The starting design was a 77-residue minibinder for which no reliable placement on the target could be modelled. The target was ATP synthase subunit delta from Bacillota, possibly just one domain of it. Every structure and every effect on binding described here came from computation, not experiment.

Target sequence: MVESLQPYGQALYDVAKETNKEAEYLHILEELCRIWKREKDFVLVLSHPKISKTKKKKLLMNLFSSQLDPTLMQTLLVFTEHGVVFALPKIFEAYQKCYQEDHNIELVLVKSASALSAEQVDSLTKMLEKKLQKKVSLTVKIEPELIAGLRVQAGNLVLDNTLLSSLETIKEKITS

Starting design: QFKFDFEDYSELSILALFIVIGLIILRFNKGSKEEVIKKAYKIAKDFMEDDDDFDEEFLEEAYEEFKKYFDEEDDDQ

Here is the predicted structure of the unmutated complex.
């Protein structure tokens, strides 16, 4: 679960911040996570119980040390020692939360029944930035099961203005 | 698609290791075809040579197959 890996994401963020590389690490970790997500056999090697931690560390050093700064490389070796490096994408999710909180960026998920134009996305972003008094990074997910309206989620705050929520209320009344 | 079986280090398992290493190098590092092939060999050999079951003949056979596979990928582009 992401919660069990939160300390590793926090530790990674703290290391990045001490060297003023927290934004740089976002980009590098995103690239690494693409590898973890695409190359399932690589992840199986990293998680395999019969492969020693020394071998896993050696593999990671040989693959990545020329492209990663020494601090990030060492952090991956620590994750390997603790047996969690195979789950780097989950660790990165926790890192992203730390970055967003520290830089006052609100991640906003907009669920929409239909596609939004670039102008609509820009207008919604500006409106949310004014309302939240924060920079907003907006992601749009199309959910056709929403009959009409938008569902906006910003951190723990959920604004639900959809017909689907109304239908669920009616449905509960009829079946109960 | 490729399964790793480190218990017997068969030629197929070694070839799969080469392919995984090569794809990571191509994606994460940019270099010539020859540089990628040589780096993959070094990494695979280094990964395997500490095992008592290490068979250099199998490694070299898998390496020759890997070079052919890598060349065929380039020709399709």
């Amino acid at each position: 679960m992401v919660e069990s890996l939160q300390p590793y994401g926090q530790a990674l963020y703290d290391v990045a911040k001490e060297t003023n590389k927290e934004a740089e690490y976002l980009h590098i970790l995103e690239e690494l996570c693409r590898i973890w997500k695409r190359e399932k056999d690589f992840v199986l090697v990293l998680s395999h119980p019969k492969i020693s931690k020394t071998k896993k560390k050696k593999l990671l050093m040989n693959l990545f040390s020329s492209q990663l700064d020494p601090t990030l490389m060492q952090t991956l070796l620590v994750f390997t020692e603790h047996g969690v490096v195979f789950a780097l994408p989950k660790i990165f999710e926790a890192y992203q939360k730390c970055y967003q909180e520290d830089h006052n960026i609100e991640l906003v998920l907009v669920k929409s029944a239909s596609a939004l134009s670039a102008e609509q996305v820009d207008s919604l972003t500006k409106m949310l930035e004014k309302k939240l008094q924060k920079k907003v990074s907006l992601t749009v997910k199309i959910e056709p099961e929403l009959i009409a309206g938008l569902r906006v989620q910003a951190g723990n705050l959920v604004l639900d203005n959809t017909l689907l929520s109304s239908l669920e209320t009616i449905k509960e009344k009829i079946t109960s | 698609q490729f399964k790793f079986d480190f218990e017997d280090y068969s030629e197929l398992s070694i070839l799969a290791l080469f392919i995984v290493i090569g794809l990571i190098i191509l994606r994460f590092n940019k270099g010539s075809k020859e540089e990628v092939i040589k780096k993959a060999y070094k990494i695979a050999k280094d990964f395997m040579e500490d095992d008592d079951d290490f068979d250099e003949e199998f490694l070299e056979e898998a390496y020759e197959e890997f070079k052919k596979y890598f060349d065929e990928e380039d020709d399709d582009q």

Each variant was built on and compared with the parent sequence, meaning the best design up to that point.

## Variant 1: Phe6Leu

Our model suggested that Phe6Leu did not affect recognition of the target. The edit replaced an aromatic ring in a binder loop with a smaller aliphatic group. Neither version settled into a trustworthy pose, so there were no contacts to compare, and the parent sequence was retained.

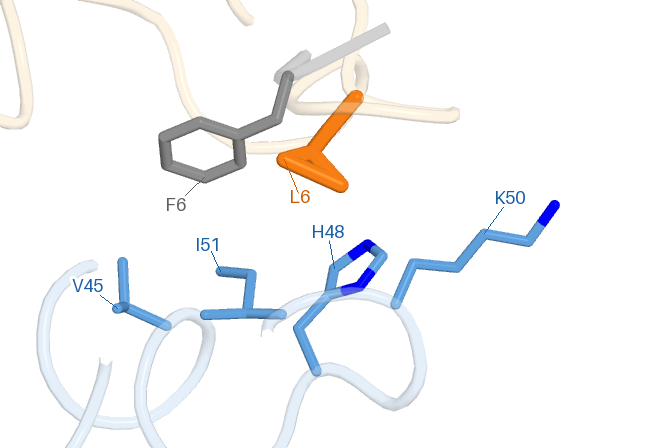
Phe6Leu with target Val45, His48, Lys50 and Ile51, showing the old side chain in gray, the new one in orange and target residues in blue. The close-ups each come from a single predicted structure, whose polar contacts are dashed; the text counts only contacts that most of the models share.

## Variant 2: Phe2Pro

For Phe2Pro, the predicted verdict was neutral. Proline restricts the backbone, but placing it in the binder's N-terminal loop left the docking as uncertain as before. The edit was dropped.

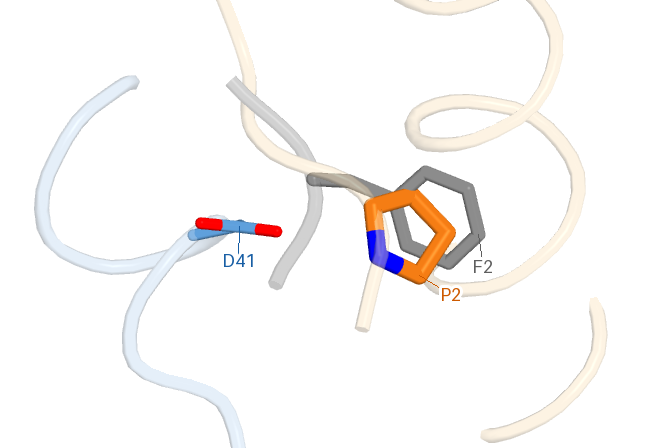
Phe2Pro with target Asp41.

## Variant 3: Val20Thr and Leu59Phe

In the presence of Val20Thr and Leu59Phe, predicted binding was greatly enhanced, and a well-defined pose emerged. Binder Thr20, in helix 1, hydrogen-bonded to target Glu39 and rested against target Asp41. Threonine is about the size of valine but carries a hydroxyl, which plausibly suited these acidic neighbours.

Binder Phe59, in helix 3, made no persistent contact with the target, though it might have influenced the binder's fold. Neither edit was tested alone, so the credit could not be divided. Both entered the parent sequence.

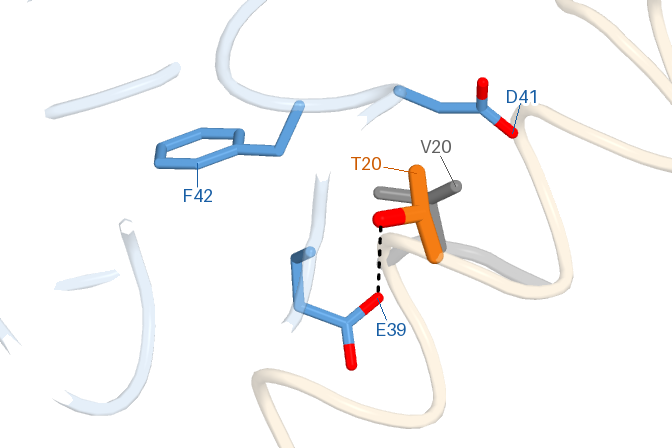
Val20Thr with target Glu39, Asp41 and Phe42.

## Variant 4: Tyr9Ala

The model suggested that Tyr9Ala hindered recognition of the target. In its loop, binder Tyr9 had only grazed target Lys55, and alanine made no lasting contact. So faint a contact hardly explained the loss; the ring may also have supported the loop's shape. Tyr9 stayed.

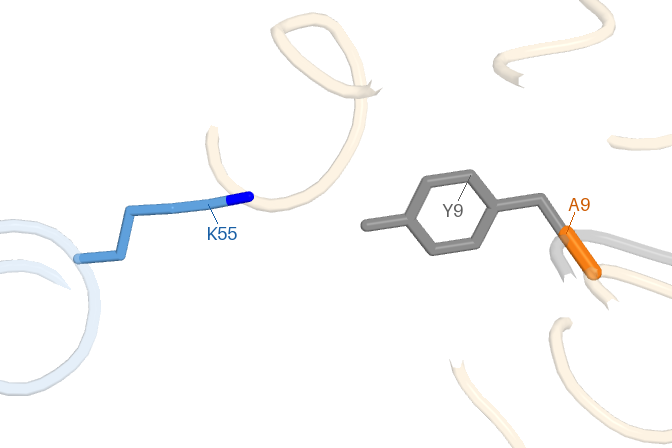
Tyr9Ala with target Lys55.

## Variant 5: Asp46Tyr

The computed verdict on Asp46Tyr was a large loss. Binder Asp46, in helix 2, had formed a salt bridge with target Lys58 and a hydrogen bond with target Asn62. With tyrosine there, the binder could no longer be placed reliably. A compact carboxylate probably suited this polar, positively charged spot far better than a bulky neutral ring. The edit was rejected.

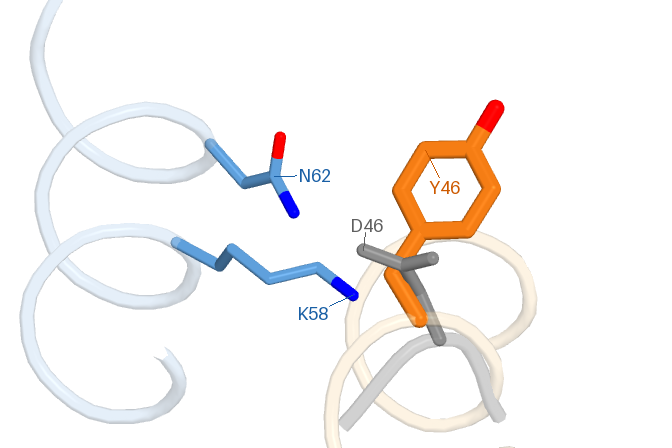
Asp46Tyr with target Lys58 and Asn62.

## Variant 6: Glu11Leu

With Glu11Leu present, modelled binding appeared unaffected. Neither side chain at this helix 1 position engaged the target consistently. Elsewhere, the hydrogen bond from binder Thr20 to target Glu39 disappeared without evident cost, suggesting that it was dispensable. The parent sequence was unchanged.

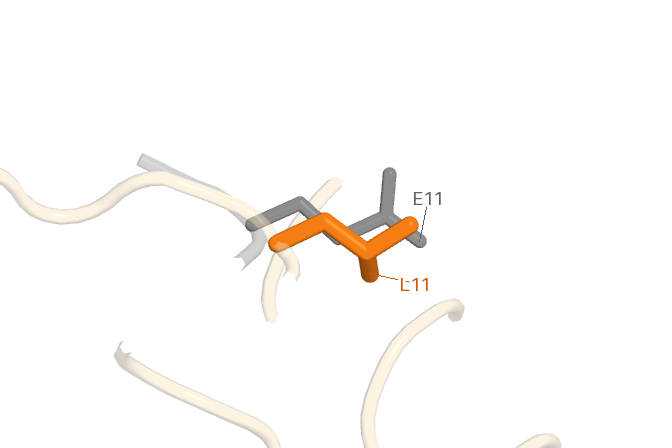
Glu11Leu, with no target residue near enough to be drawn.

## Variant 7: Glu7Asp

Our model indicated that Glu7Asp left recognition about the same. Binder Glu7, in a loop, had both lain against target Lys50 and formed a salt bridge with it. The shorter aspartate lost the packing but kept the bridge, so charge may have mattered more than length. Glu7 was kept.

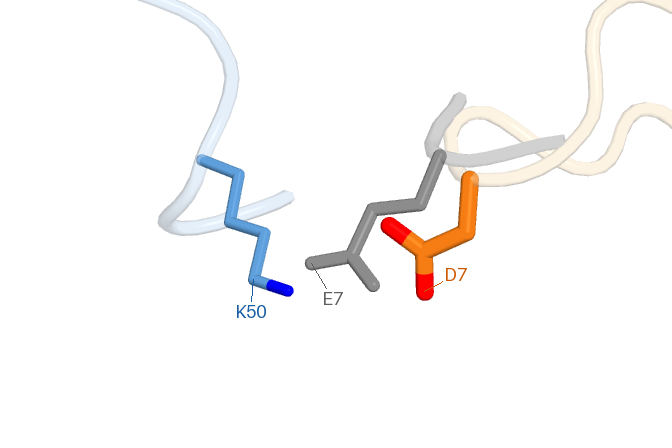
Glu7Asp with target Lys50.

## Variant 8: Phe28Met

Phe28Met received a neutral verdict in the prediction. Binder Phe28, in helix 1, had nestled among target Leu32, Ile35, Phe64, Gln67 and Leu68. Methionine kept the contacts with Ile35, Phe64 and Gln67, while binder Arg27 gained packing against target Ile35 and binder Thr20 lost its hydrogen bond to target Glu39. A flexible nonpolar chain apparently covered enough of this largely hydrophobic patch, but the edit was not adopted.

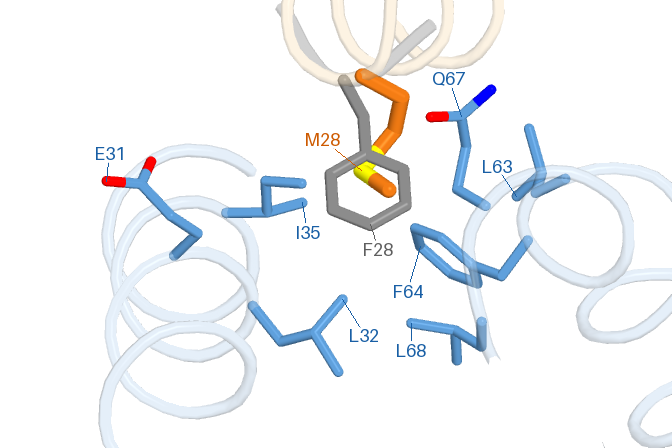
Phe28Met with target residues including Leu32, Ile35, Phe64, Gln67 and Leu68.

## Variant 9: Phe4Leu

In the presence of Phe4Leu, predicted binding appeared unchanged. The binder's loop residue Phe4 had touched target Asp41 and Val45, whereas leucine reached only Asp41. The ring's contact with Val45 therefore seemed to contribute little. The parent sequence kept Phe4.

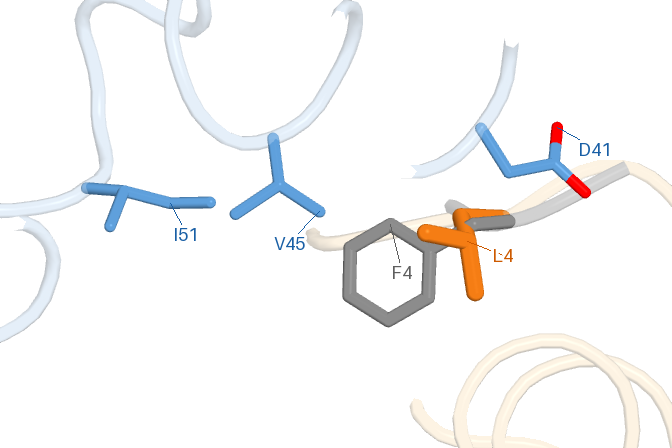
Phe4Leu with target Asp41, Val45 and Ile51.

## Variant 10: Ile21Lys

The model suggested that Ile21Lys severely hindered recognition. Binder Ile21, in helix 1, had made only glancing contact with target Leu59 and Leu63, yet lysine left the complex without a dependable pose. A likely reason was the cost of removing water from a charged group beside these leucines. Even a light contact can mark a place that needs to stay nonpolar. The edit was discarded.

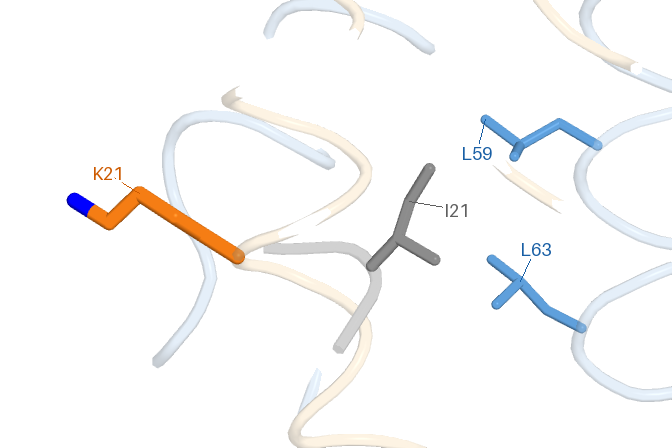
Ile21Lys laid onto the earlier design's pose, with target Leu59 and Leu63.

## Variant 11: Ile25Leu

For Ile25Leu, the computed verdict was a gain. Binder Ile25, in helix 1, had just brushed target Leu63, while leucine packed properly against it. The two side chains are isomers, but leucine branches farther from the backbone, which probably put its bulk within better reach of the target. Leucine also favors helices. The edit joined the parent sequence.

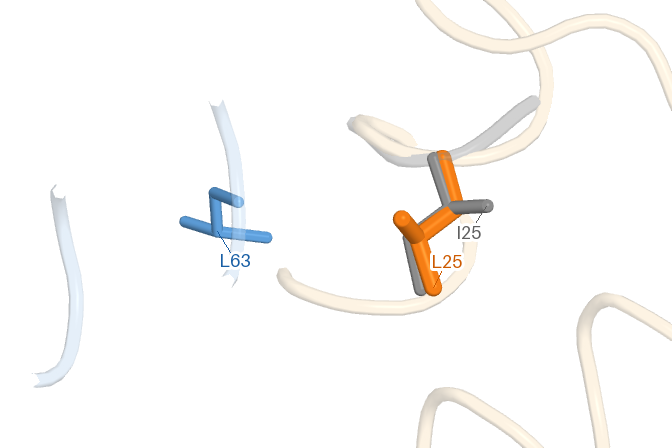
Ile25Leu with target Leu63.

## Variant 12: Leu17Phe

With Leu17Phe, modelled binding appeared enhanced. Binder Leu17, in helix 1, had made no sustained target contact, and the larger ring only just reached target Leu59. More changed around it: binder Thr20 now packed against target Phe42, and binder Ile21 against target Leu63.

Meanwhile, binder Thr20 lost its hydrogen bond to target Glu39, and binder Asp51 lost a salt bridge with target Lys55. Closer nonpolar packing along the helix seemed to outweigh these polar losses. Phe17 was carried forward.

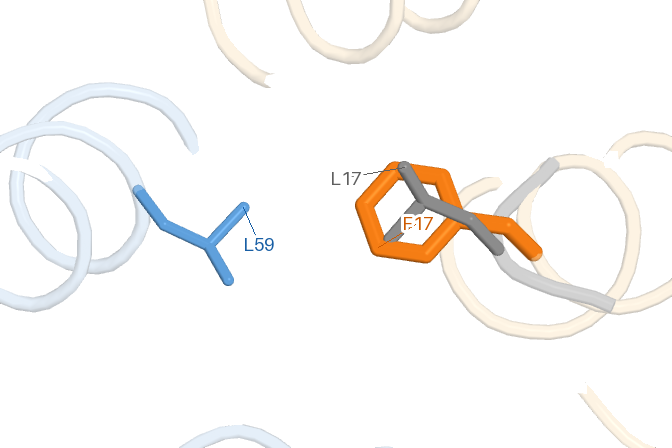
Leu17Phe with target Leu59.

## Variant 13: Leu23Arg

Our model suggested that Leu23Arg enhanced recognition of the target. Binder Leu23, in helix 1, had scarcely met target Glu39 and offered nothing to its charge. Arginine both lay along that glutamate and formed a salt bridge with it, so its reach and positive charge were the likely sources of the gain. This variant became the parent sequence.

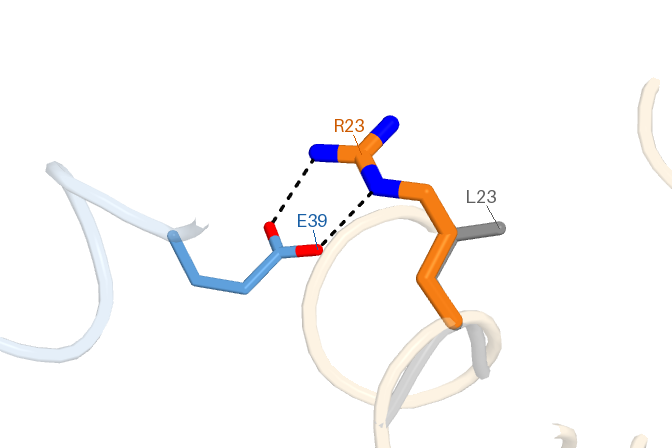
Leu23Arg with target Glu39.

## Variant 14: Lys3Glu

The predicted verdict on Lys3Glu was neutral. Reversing a charge near target Asp41 might have been expected to matter, but both side chains at this binder loop position only skimmed it. They were presumably too exposed to water for charge to count for much. Lys3 remained.

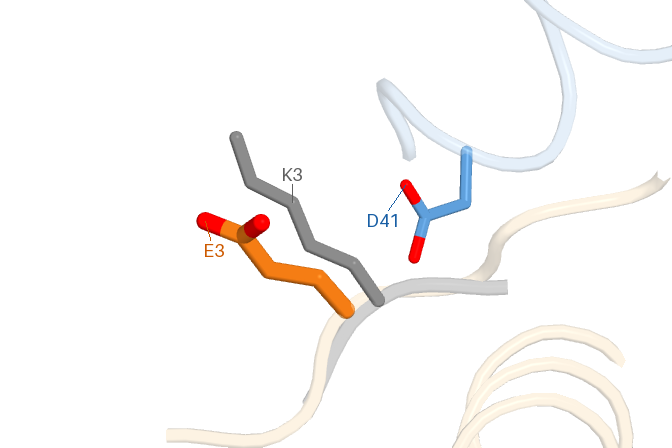
Lys3Glu with target Asp41.

## Variant 15: Phe6Tyr and Arg27Asp

In the presence of Phe6Tyr and Arg27Asp, computed binding appeared unaffected. Binder Tyr6 kept the phenylalanine's packing against target His48 and Ile51, added target Lys50, and hydrogen-bonded to target Lys55.

In helix 1, binder Arg27 had formed a salt bridge with target Glu31 and leaned on target Ile35, but it lay near the like charges of target Arg34 and Arg38. Aspartate traded all this for a salt bridge with Arg38. Binder Asp46 also gained packing against target Lys58. The new contacts brought no net benefit, though opposing effects could have cancelled. Neither edit was kept.

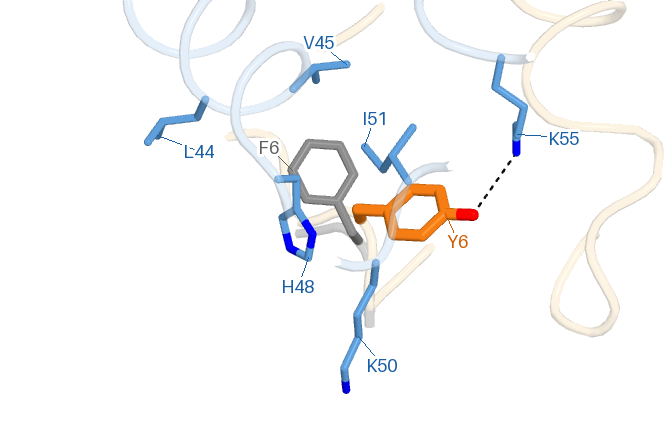
Phe6Tyr with target residues including His48, Lys50, Ile51 and Lys55.

## Variant 16: Arg27Tyr and Phe28Tyr

The model suggested that Arg27Tyr and Phe28Tyr together did not affect recognition. Binder Tyr27 still touched target Ile35 and replaced the salt bridge to target Glu31 with a hydrogen bond, removing the like-charge clash. Binder Tyr28 retained the phenylalanine's contacts except for target Leu68.

Elsewhere, binder Phe17 packed against target Leu59, and binder Thr20 regained its hydrogen bond to target Glu39 and its contact with target Asp41. Binder Ile21 lost its packing on target Leu63. These exchanges apparently balanced, and the parent sequence stood.

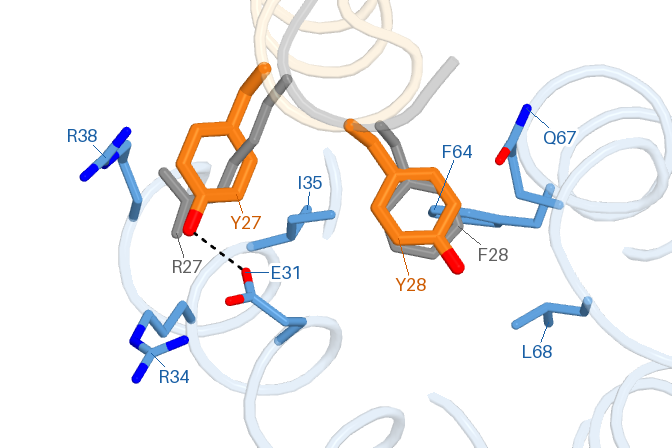
Arg27Tyr and Phe28Tyr with target residues including Glu31, Ile35, Phe64, Gln67 and Leu68.

## Variant 17: Phe6His and Ile21Leu

For Phe6His with Ile21Leu, the modelled verdict was neutral. Binder Leu21 packed against target Leu63 as isoleucine had, consistent with a preference for nonpolar side chains there. Binder His6 lost the contacts with target His48 and Ile51, and binder Glu7 lost its salt bridge with target Lys50. Either these loop contacts mattered little or Leu21 compensated; the pair could not distinguish the two. Neither edit was adopted.

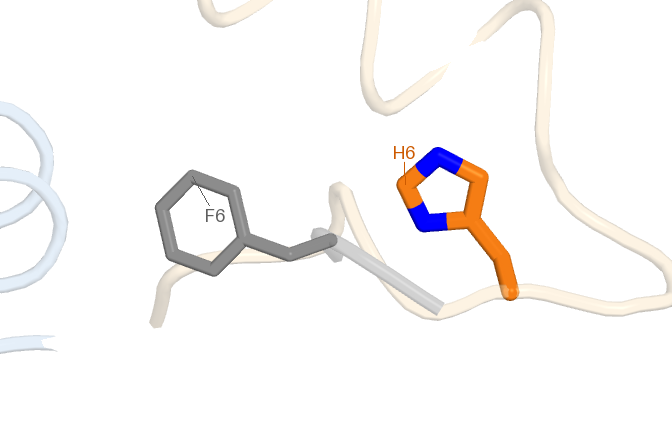
Phe6His, with the old binder laid onto the new pose and no target residue near enough to be drawn.

## What the predictions favored

The best design was variant 13, which carried Leu17Phe, Val20Thr, Leu23Arg, Ile25Leu and Leu59Phe. Its predicted binding was far better than that of the starting design, and its interface was modelled with confidence.

Final design: QFKFDFEDYSELSILAFFITIGRILLRFNKGSKEEVIKKAYKIAKDFMEDDDDFDEEFFEEAYEEFKKYFDEEDDDQ

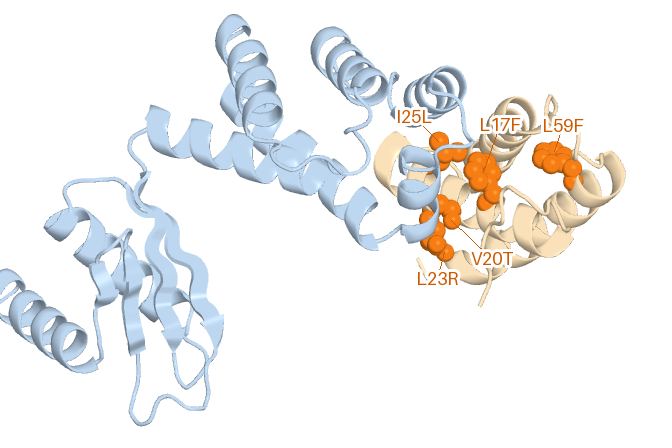
The whole final complex, with the target in pale blue, the binder in pale orange and side chains that differ from the start as orange spheres.

The predictions favored a nonpolar face on binder helix 1. Binder Ile24, never edited, lay against target Ile35, Glu39, Phe42, Leu63 and Phe64. Around it, the preferred binder residues were phenylalanine at 17, isoleucine or leucine at 21, leucine at 25 and a large, mostly nonpolar side chain at 28. In helix 2, binder Phe47, also unedited, packed against target Val45, Ile51, Lys55 and Leu59, and binder Ile43 against target Asn62.

At the polar margins, the predictions favored binder Arg23 opposite target Glu39 and binder Asp46 near target Lys58 and Asn62. Binder Thr20 packed against target Glu39 and Phe42, although its benefit was never separated from that of binder Phe59. Binder Phe4, Phe6, Glu7 and Arg27 contacted the target but tolerated the substitutions tried.

The changes to avoid, according to the model, were trimming binder Tyr9 to alanine and, above all, replacing binder Asp46 with a bulky neutral ring or putting lysine at binder position 21, beside the target's leucines.